The target is the FAD assembly factor SdhE from unclassified Gammaproteobacteria.

Target sequence: MLVDNISKLRWRCRRGMRELDSVLINFLDNFFVDLNQEEKEMFASLLELPDPDLHSFILGNKLSDNEVLVNLLKLIRSSIKSIN

Starting antibody Fv, numbered sequentially along each chain: VH: QVQLQQPGTELVKPGASVKLSCKASGYTSTRDAVHWVKQRPGQGLEWIGHIVPEDDYTNYNEKFKRMATLTVDKSSSTAYMQLSSLTSEDSAVYYCARDNKDKRKSLVYWGQGTSVTVSS VL: EIQMTQTTSSLSASLGDRVTISCRASQDISKYLNWYQQKPDGTVKLLIYYASRLQSGVPSRFSGSGSGTDYSLTISNLEQEDIATYFCQQYKSDDFTFGGGTKLEIK

A model of the two together, with the target as the first chain:
């Protein structure tokens, strides 16, 4: 399973956009382990999105009707404070 | 500027192995992936695989999984590709290439290539 | 795996011409596409990344465009130094693939 291979997930987090990469890598390395399986699978699915969509969800204001994604985005956005 | 140094030629016998080197000089990071690319005479480019020095994460093209092994020596900034059980189909130029932090998964820096000849 | 097709294997043009090289992916690659130039001596350079972004140091006569499955590289005001083979490469999947290449010659 992709969610069981952290090194592969880290490779998938590297998008070539410095700000986006920093947020994704920080979340993976420090918060991902604490996610439940559904949230881990949602994170892996999120990495399938094109960079504009992913950027809009994480760093912009894009909304979703998916309850798991909404909760995951709250966690990711909260983690940005720990990058300091 | 990053420069990638590769030996110019390698002569090997069928059935043997060869270990190709790719030494980086200039500014480098262990987060920058090292990729290997094959080109047979008169043919196109074929991606073999990559290694990320930071965590030794490797990914291989399925066609090369059984014959190629990628490693890195971080202390000398040198990446290696070992090719085993060589046949005449493996006679080719082998390039190494690297991405960087601004262009992940784009091959920004290229070596000049090593020409491997497998002669019977 | 995602296959990349460059249907034109060789192309002849005159100095000063505008040429377009096409590349098609077997599935949507969301602009995760690079273009490379390989000179006759074997030297390879990145020209275009993310379908349309010009690499530093590359002349502005090079441009890239496309989305989905269809991409192109355009060279305006063709110069002698542009004699080369041009390859597209997708990085949508973890397994990179190149197109077969388009050899450009000046007549």
């Amino acid at each position: 399973m992709l969610v069981d291979n952290i090194s592969k997930l880290r490779w998938r987090c590297r998008r070539g956009m410095r700000e986006l990469d920093s947020v994704l890598i920080n979340f993976l390395d420090n918060f991902f382990v604490d996610l439940n399986q559904e949230e881990k699978e949602m994170f892996a699915s999120l990495l399938e999105l094109p960079d504009p969509d992913l950027h809009s969800f994480i760093l912009g204001n894009k909304l979703s009707d998916n309850e798991v994604l909404v909760n995951l985005l709250k966690l990711i956005r909260s983690s940005i404070k720990s990058i300091n | 500027q990053v420069q990638l140094q590769q030996p110019g030629t390698e002569l090997v016998k069928p059935g043997a192995s060869v270990k190709l080197s790719c030494k980086a000089s200039g500014y480098t990071s262990t987060r920058d992936a090292v990729h290997w690319v094959k080109q047979r005479p008169g043919q196109g480019l074929e991606w073999i695989g990559h290694i990320v020095p930071e965590d030794d994460y490797t990914n291989y093209n399925e066609k090369f999984k059984r014959m190629a092994t990628l490693t890195v020596d971080k202390s000398s900034s040198t990446a290696y590709m070992q090719l085993s059980s060589l046949t005449s189909e493996d006679s080719a130029v082998y390039y190494c290439a690297r991405d960087n932090k601004d262009k992940r998964k784009s091959l920004v820096y290229w070596g000049q290539g090593t020409s491997v000849t497998v002669s019977s | 795996e995602i296959q990349m097709t460059q249907t034109t294997s060789s192309l002849s043009a005159s100095l000063g011409d505008r040429v377009t090289i096409s590349c098609r992916a077997s599935q949507d690659i969301s602009k995760y596409l690079n273009w490379y130039q390989q000179k006759p001596d074997g030297t390879v350079k990145l020209l275009i990344y993310y379908a349309s972004r010009l690499q530093s140091g590359v002349p502005s006569r090079f441009s890239g465009s496309g989305s989905g499955t269809d991409y192109s590289l355009t060279i305006s005001n063709l110069e002698q130094e542009d004699i080369a083979t041009y390859f597209c490469q997708q990085y949508k999947s973890d397994d990179f693939t190149f197109g077969g290449g388009t050899k450009l010659e000046i007549k």

All structures and outcomes described here are computed predictions, and none comes from a measurement.

## Mutant 1: light Tyr32His

Light Tyr32His leaves computed binding about the same, so the starting design remains the incumbent. Tyrosine hydrogen-bonds to target Arg15 and Asp51 and lies against Pro50 and Asp51. Histidine gives up that packing but still bonds to Asp51 and the Arg15 backbone, which may compensate.

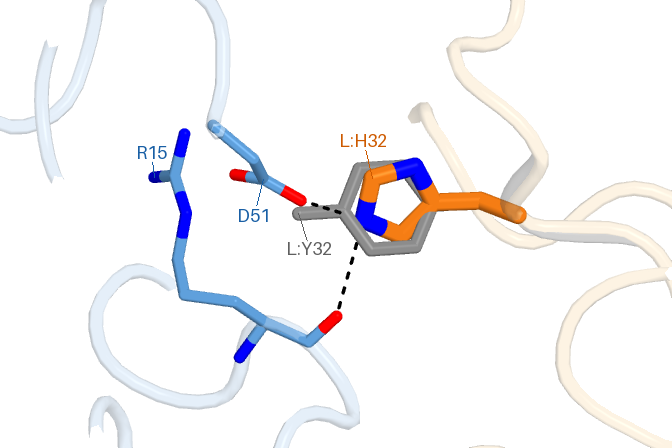
Light Tyr32His beside target Arg15 and Asp51, with the old side chain gray, the new one orange and the target blue. These views use one predicted model apiece and draw its polar contacts as dashes; the text goes by what most predictions agree on, which may be fewer bonds.

## Mutant 2: heavy Asp99Glu, light Phe96Ile

Our calculations indicate that heavy Asp99Glu with light Phe96Ile disfavors complex formation. Both original residues only graze target Trp11, and the mutant cannot be placed reliably, so the contacts do not explain the loss.

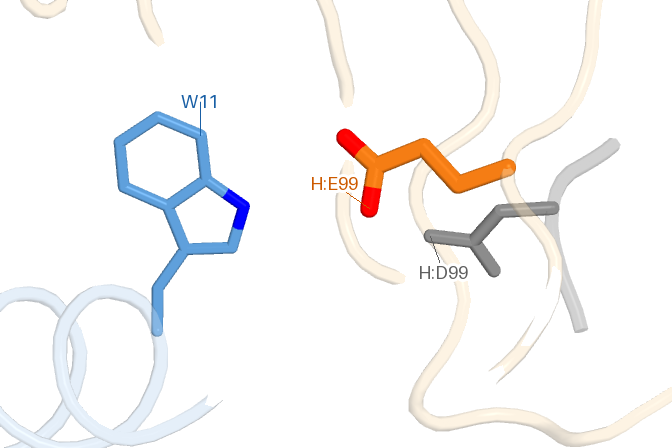
Heavy Asp99Glu near target Trp11.

## Mutant 3: heavy Asp55Ile, light Tyr32Trp

Against heavy Asp55Ile with light Tyr32Trp, the incumbent is predicted to remain the better binder. No dependable complex emerges. Isoleucine cannot keep the aspartate's salt bridge to target Arg10, and tryptophan lacks the tyrosine hydroxyl, but either substitution could be responsible.

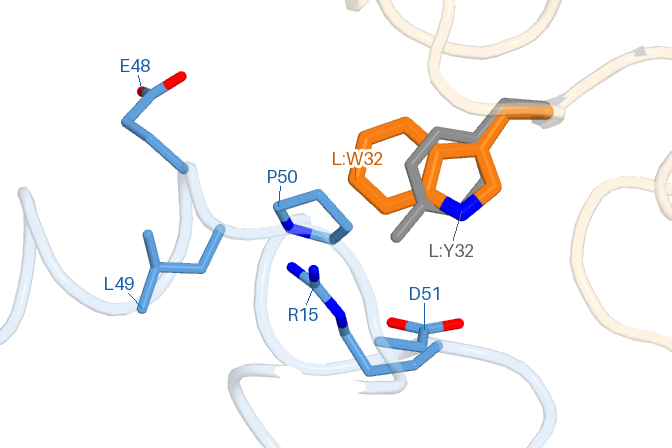
Light Tyr32Trp, overlaid on the earlier pose, near target Arg15, Pro50 and Asp51.

## Mutant 4: heavy Val52Ser, light Ser30Tyr

With heavy Val52Ser and light Ser30Tyr, modelled affinity is far higher, and this mutant becomes the incumbent. Heavy Ser52 largely lets go of target Trp11, while light Tyr30 offers target Pro50 a broad ring in place of a small side chain. Target Arg14 trades its salt bridge with heavy Glu54 for one with heavy Asp99. The ring or the rearrangement could underlie the gain, and neither substitution can be credited alone.

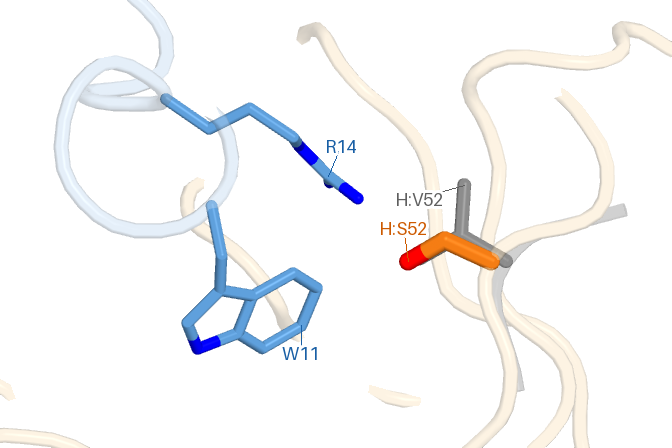
Heavy Val52Ser beside target Trp11 and Arg14.

## Mutant 5: heavy Lys105Leu

Following heavy Lys105Leu, the antibody is expected to bind far less tightly. Lysine rests against target Trp11 and Arg14 and hydrogen-bonds to the Trp11 backbone. A leucine side chain cannot make that bond, a plausible cause, although the mutant's placement is uncertain.

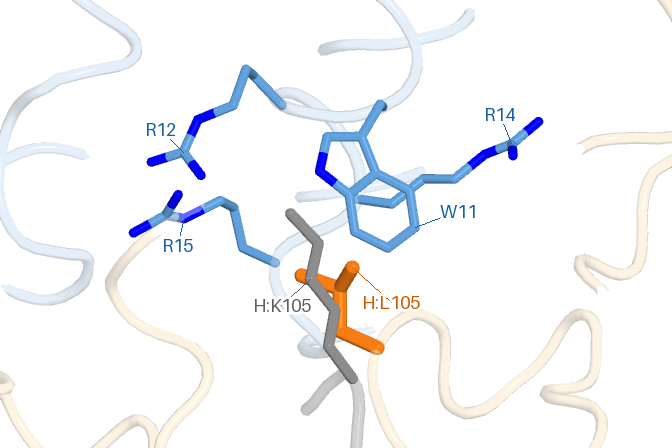
Heavy Lys105Leu among target Trp11, Arg12, Arg14 and Arg15.

## Mutant 6: heavy Lys101Asn

Predicted affinity for heavy Lys101Asn goes up, and the substitution is carried forward. Lysine holds a positive charge close to target Arg18, whereas neutral asparagine hydrogen-bonds to target Arg14, which loses its bond to the heavy Asn100 backbone. Relief of repulsion probably contributes.

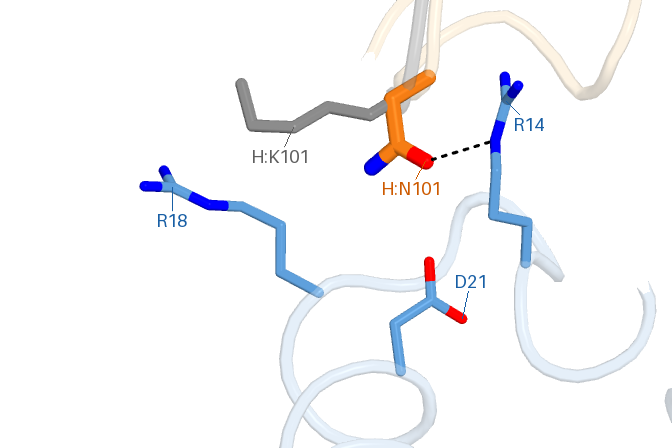
Heavy Lys101Asn near target Arg14, Arg18 and Asp21.

## Mutant 7: light Asp94Tyr

For light Asp94Tyr, computed binding is far weaker. Aspartate forms salt bridges with target Lys8 and Arg12. Tyrosine instead leans on target Trp11 and Arg12, and this packing apparently cannot replace the charge pairing.

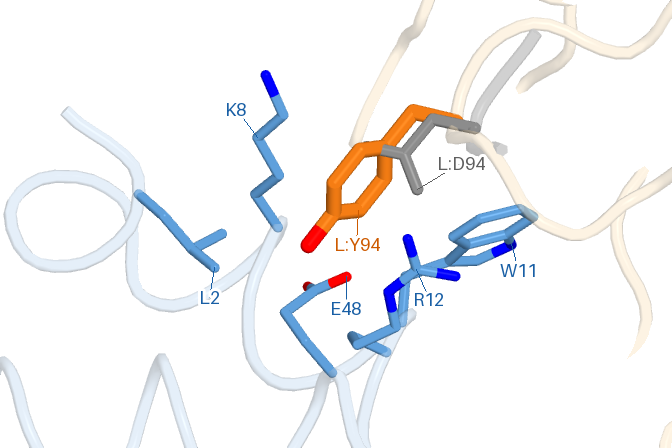
Light Asp94Tyr beside target Lys8, Trp11 and Arg12.

## Mutant 8: heavy Arg104Tyr, light Tyr32Val

Calculations indicate that heavy Arg104Tyr with light Tyr32Val strongly disfavors the complex. Heavy Tyr104 touches target Gly16 and Met17 but lacks the arginine's salt bridge to target Asp51. Light Val32 makes no lasting contact, forfeiting the tyrosine's hydrogen bonds to the same aspartate. Losing both partners of Asp51 may be the cause, though the two effects are not separated.

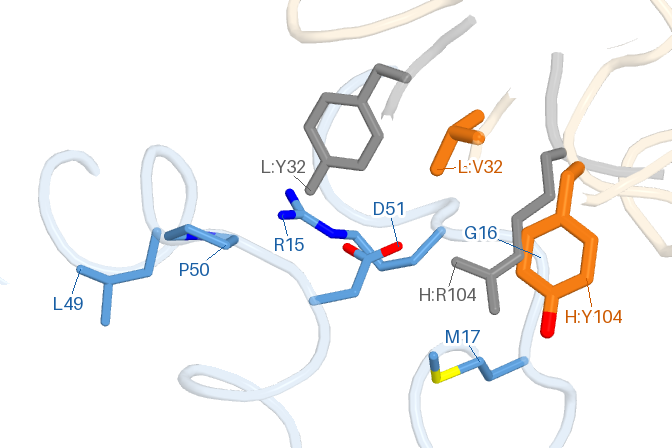
Heavy Arg104Tyr and light Tyr32Val around target Gly16, Met17 and Asp51.

## Mutant 9: heavy Lys105Asn

If heavy Lys105Asn is made, the incumbent is predicted to be much the better binder. Asparagine still meets target Trp11 but loses the bond to its backbone and the contact with target Arg14. Although polar, it seems too short to reach.

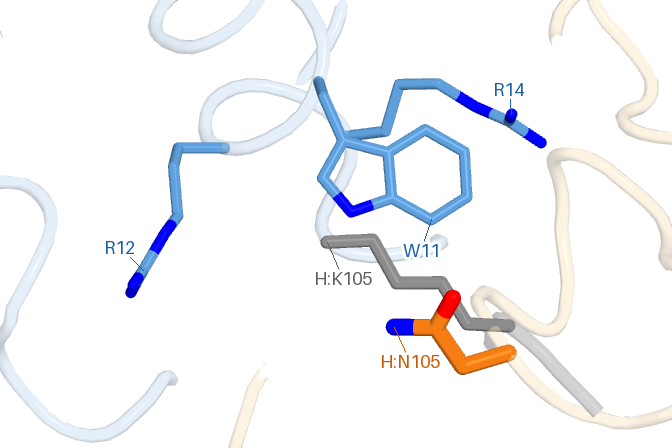
Heavy Lys105Asn beside target Trp11, Arg12 and Arg14.

## Mutant 10: light Tyr50Ile

The modelled affinity of light Tyr50Ile is lower than the incumbent's. Tyrosine only brushes target Asp51 and Pro52, and isoleucine has no persistent contact. So small a change explains the loss poorly.

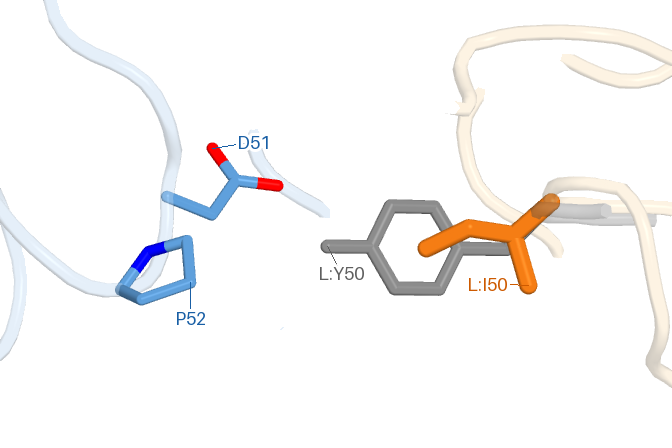
Light Tyr50Ile near target Asp51 and Pro52.

## Mutant 11: heavy Arg104Pro

After heavy Arg104Pro, the antibody is expected to bind more tightly, and this mutant becomes the incumbent. Arginine touches target Met17 and pairs with Asp51, while proline settles against target Arg14, Arg15 and Gly16. Proline may stiffen the binder's loop, and it removes a positive charge near a basic patch, which could outweigh the lost salt bridge.

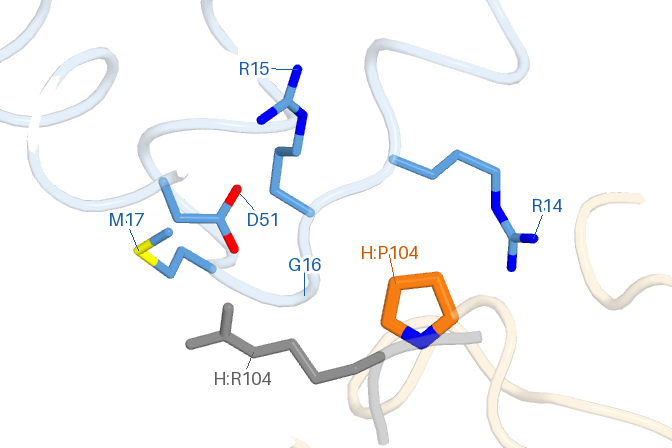
Heavy Arg104Pro with target Arg14 to Met17 and Asp51.

## Mutant 12: heavy Lys105Gln

Predicted affinity for heavy Lys105Gln drops sharply. Glutamine keeps the packing against target Trp11 but, despite being longer than asparagine, also misses the backbone hydrogen bond. Lysine's full reach, its charged amine or both appear to matter.

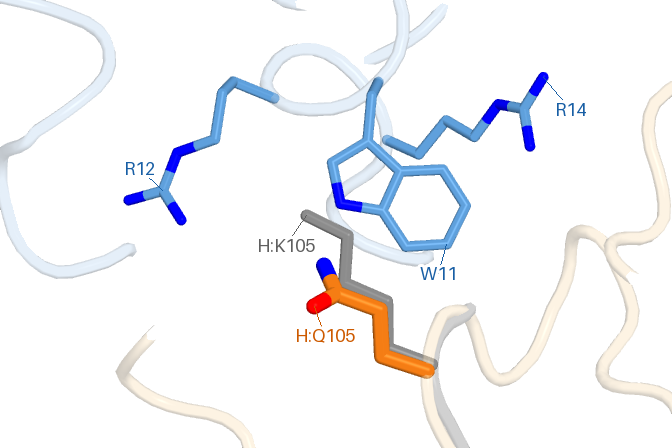
Heavy Lys105Gln beside target Trp11, Arg12 and Arg14.

## Mutant 13: heavy Lys105Ile

Heavy Lys105Ile gives far weaker computed binding. There is no trustworthy model of the complex, but a branched hydrocarbon cannot donate lysine's hydrogen bond to the target Trp11 backbone, which fits the earlier substitutions here.

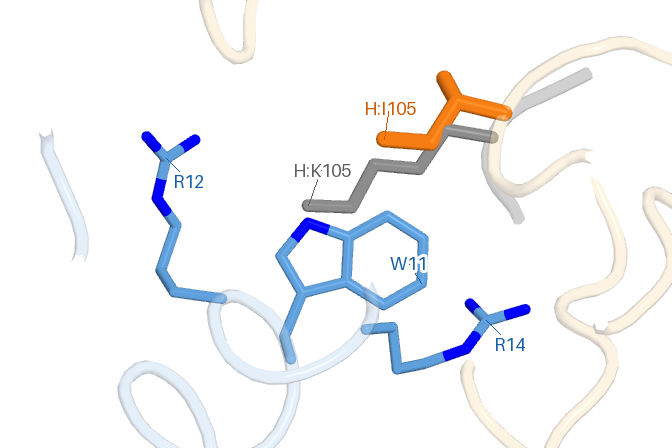
Heavy Lys105Ile among target Trp11, Arg12, Arg14 and Arg15.

## Mutant 14: heavy Asp55Trp

Our calculations indicate that heavy Asp55Trp disfavors association. Aspartate hydrogen-bonds to target Ser7 and forms a salt bridge with target Arg10. Tryptophan bonds to Ser7 through its own backbone and lies against Arg10, so the missing negative charge is the likely cost.

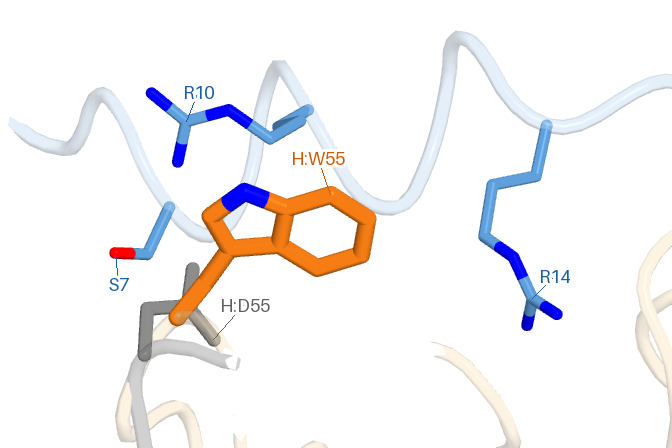
Heavy Asp55Trp near target Ser7, Arg10 and Arg14.

## Mutant 15: light Asp94Tyr

When light Asp94Tyr is repeated, now with heavy Pro104 present, the incumbent is predicted to bind far better than the mutant. Salt bridges to target Lys8 and Arg12 again give way to packing on Trp11 and Arg12, suggesting that the charge matters in both backgrounds.

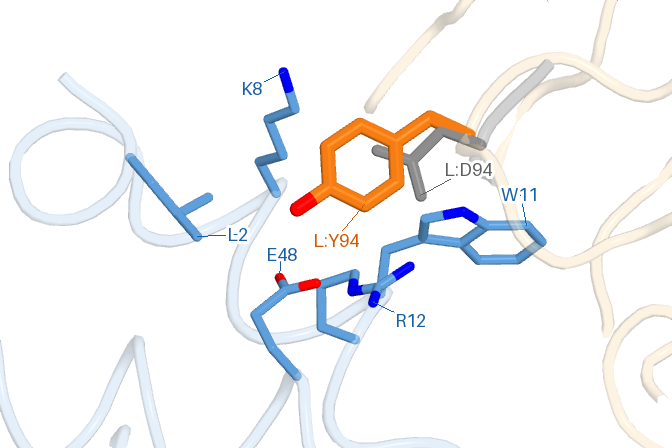
Light Asp94Tyr near target Lys8, Trp11 and Arg12.

## Mutant 16: heavy Tyr57Phe

The modelled affinity of heavy Tyr57Phe roughly matches that of the incumbent, which is retained. Both rings cover target Ser7, Lys8 and Trp11, so the hydroxyl seems dispensable. A new hydrogen bond from heavy Asn59 to target Lys8 brings no evident gain.

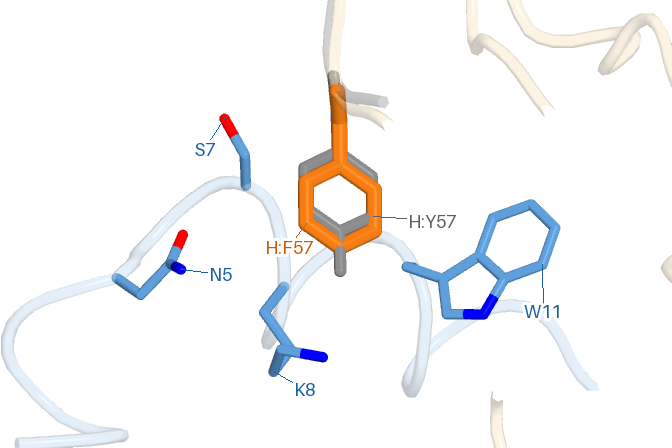
Heavy Tyr57Phe beside target Ser7, Lys8 and Trp11.

## Mutant 17: light Tyr30His

Following light Tyr30His, the antibody is expected to bind about as tightly as the incumbent, so tyrosine stays. Either ring rests on target Pro50, suggesting that a flat face matters more here than its exact chemistry.

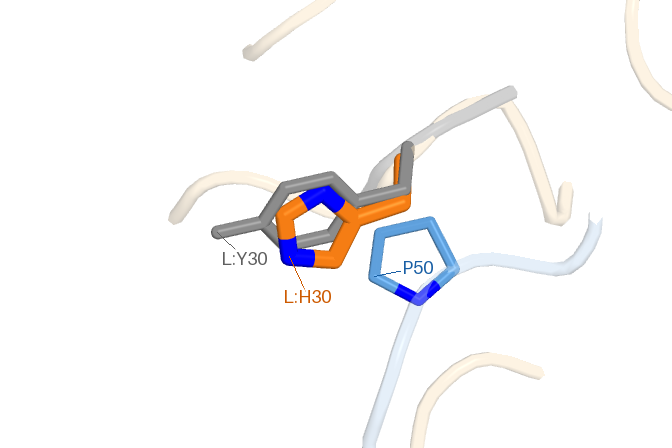
Light Tyr30His against target Pro50.

## Mutant 18: heavy Tyr57Phe, heavy Pro104Ser

Predicted affinity for heavy Tyr57Phe with heavy Pro104Ser goes down. Phenylalanine preserves the ring contacts and is neutral alone, which points to the serine. It exchanges proline's packing across target Arg14, Arg15 and Gly16 for a backbone hydrogen bond to Arg14, and may loosen the loop.

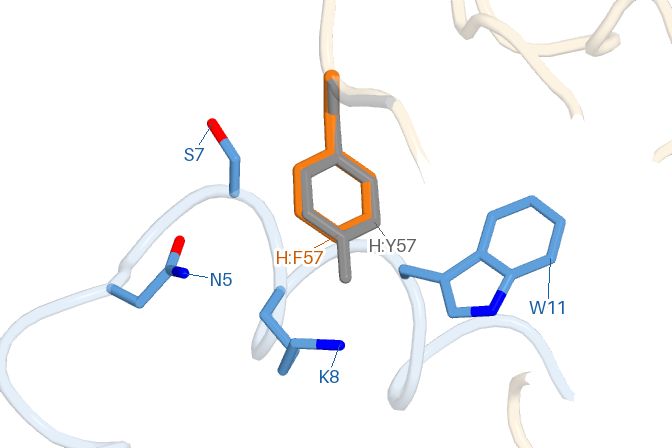
Heavy Tyr57Phe near target Asn5, Ser7, Lys8 and Trp11.

## What the predictions favor against SdhE

The best design is mutant 11, which carries heavy Val52Ser, Lys101Asn and Arg104Pro with light Ser30Tyr. Its interface is modelled with confidence, and it is predicted to bind far better than the starting design.

Final sequence: VH: QVQLQQPGTELVKPGASVKLSCKASGYTSTRDAVHWVKQRPGQGLEWIGHISPEDDYTNYNEKFKRMATLTVDKSSSTAYMQLSSLTSEDSAVYYCARDNNDKPKSLVYWGQGTSVTVSS VL: EIQMTQTTSSLSASLGDRVTISCRASQDIYKYLNWYQQKPDGTVKLLIYYASRLQSGVPSRFSGSGSGTDYSLTISNLEQEDIATYFCQQYKSDDFTFGGGTKLEIK

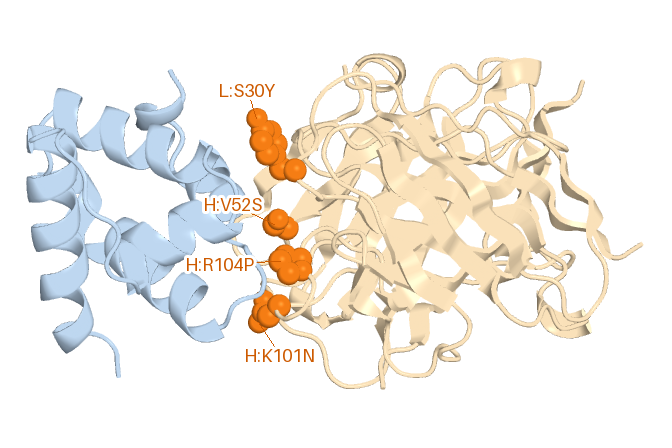
The final complex, with SdhE pale blue, the antibody pale orange and the side chains that differ from the start as orange spheres.

The predictions favor a binder that encloses target Trp11 and answers the surrounding positive charges. Heavy Ala33, His35, His50, Tyr57 and Lys105 gather around the tryptophan. Position 57 accepts either tyrosine or phenylalanine, whereas position 105 calls for lysine, probably for its bond to the Trp11 backbone. Aspartates supply the charge pairing: light Asp94 with target Lys8 and Arg12, heavy Asp55 with target Arg10, and heavy Asp99 with target Arg14.

Along the target's arginine-rich stretch from Arg14 to Arg18, neutral asparagine is preferred to lysine at heavy 101, and proline fares best at heavy 104. At target Pro50 and Asp51, the models suggest a ring at light 30 and a hydrogen-bonding ring at light 32, with tyrosine kept at light 50.

The changes they discourage are replacing heavy Lys105, trading the salt-bridging aspartates for bulky uncharged side chains, and placing a positive charge beside target Arg18.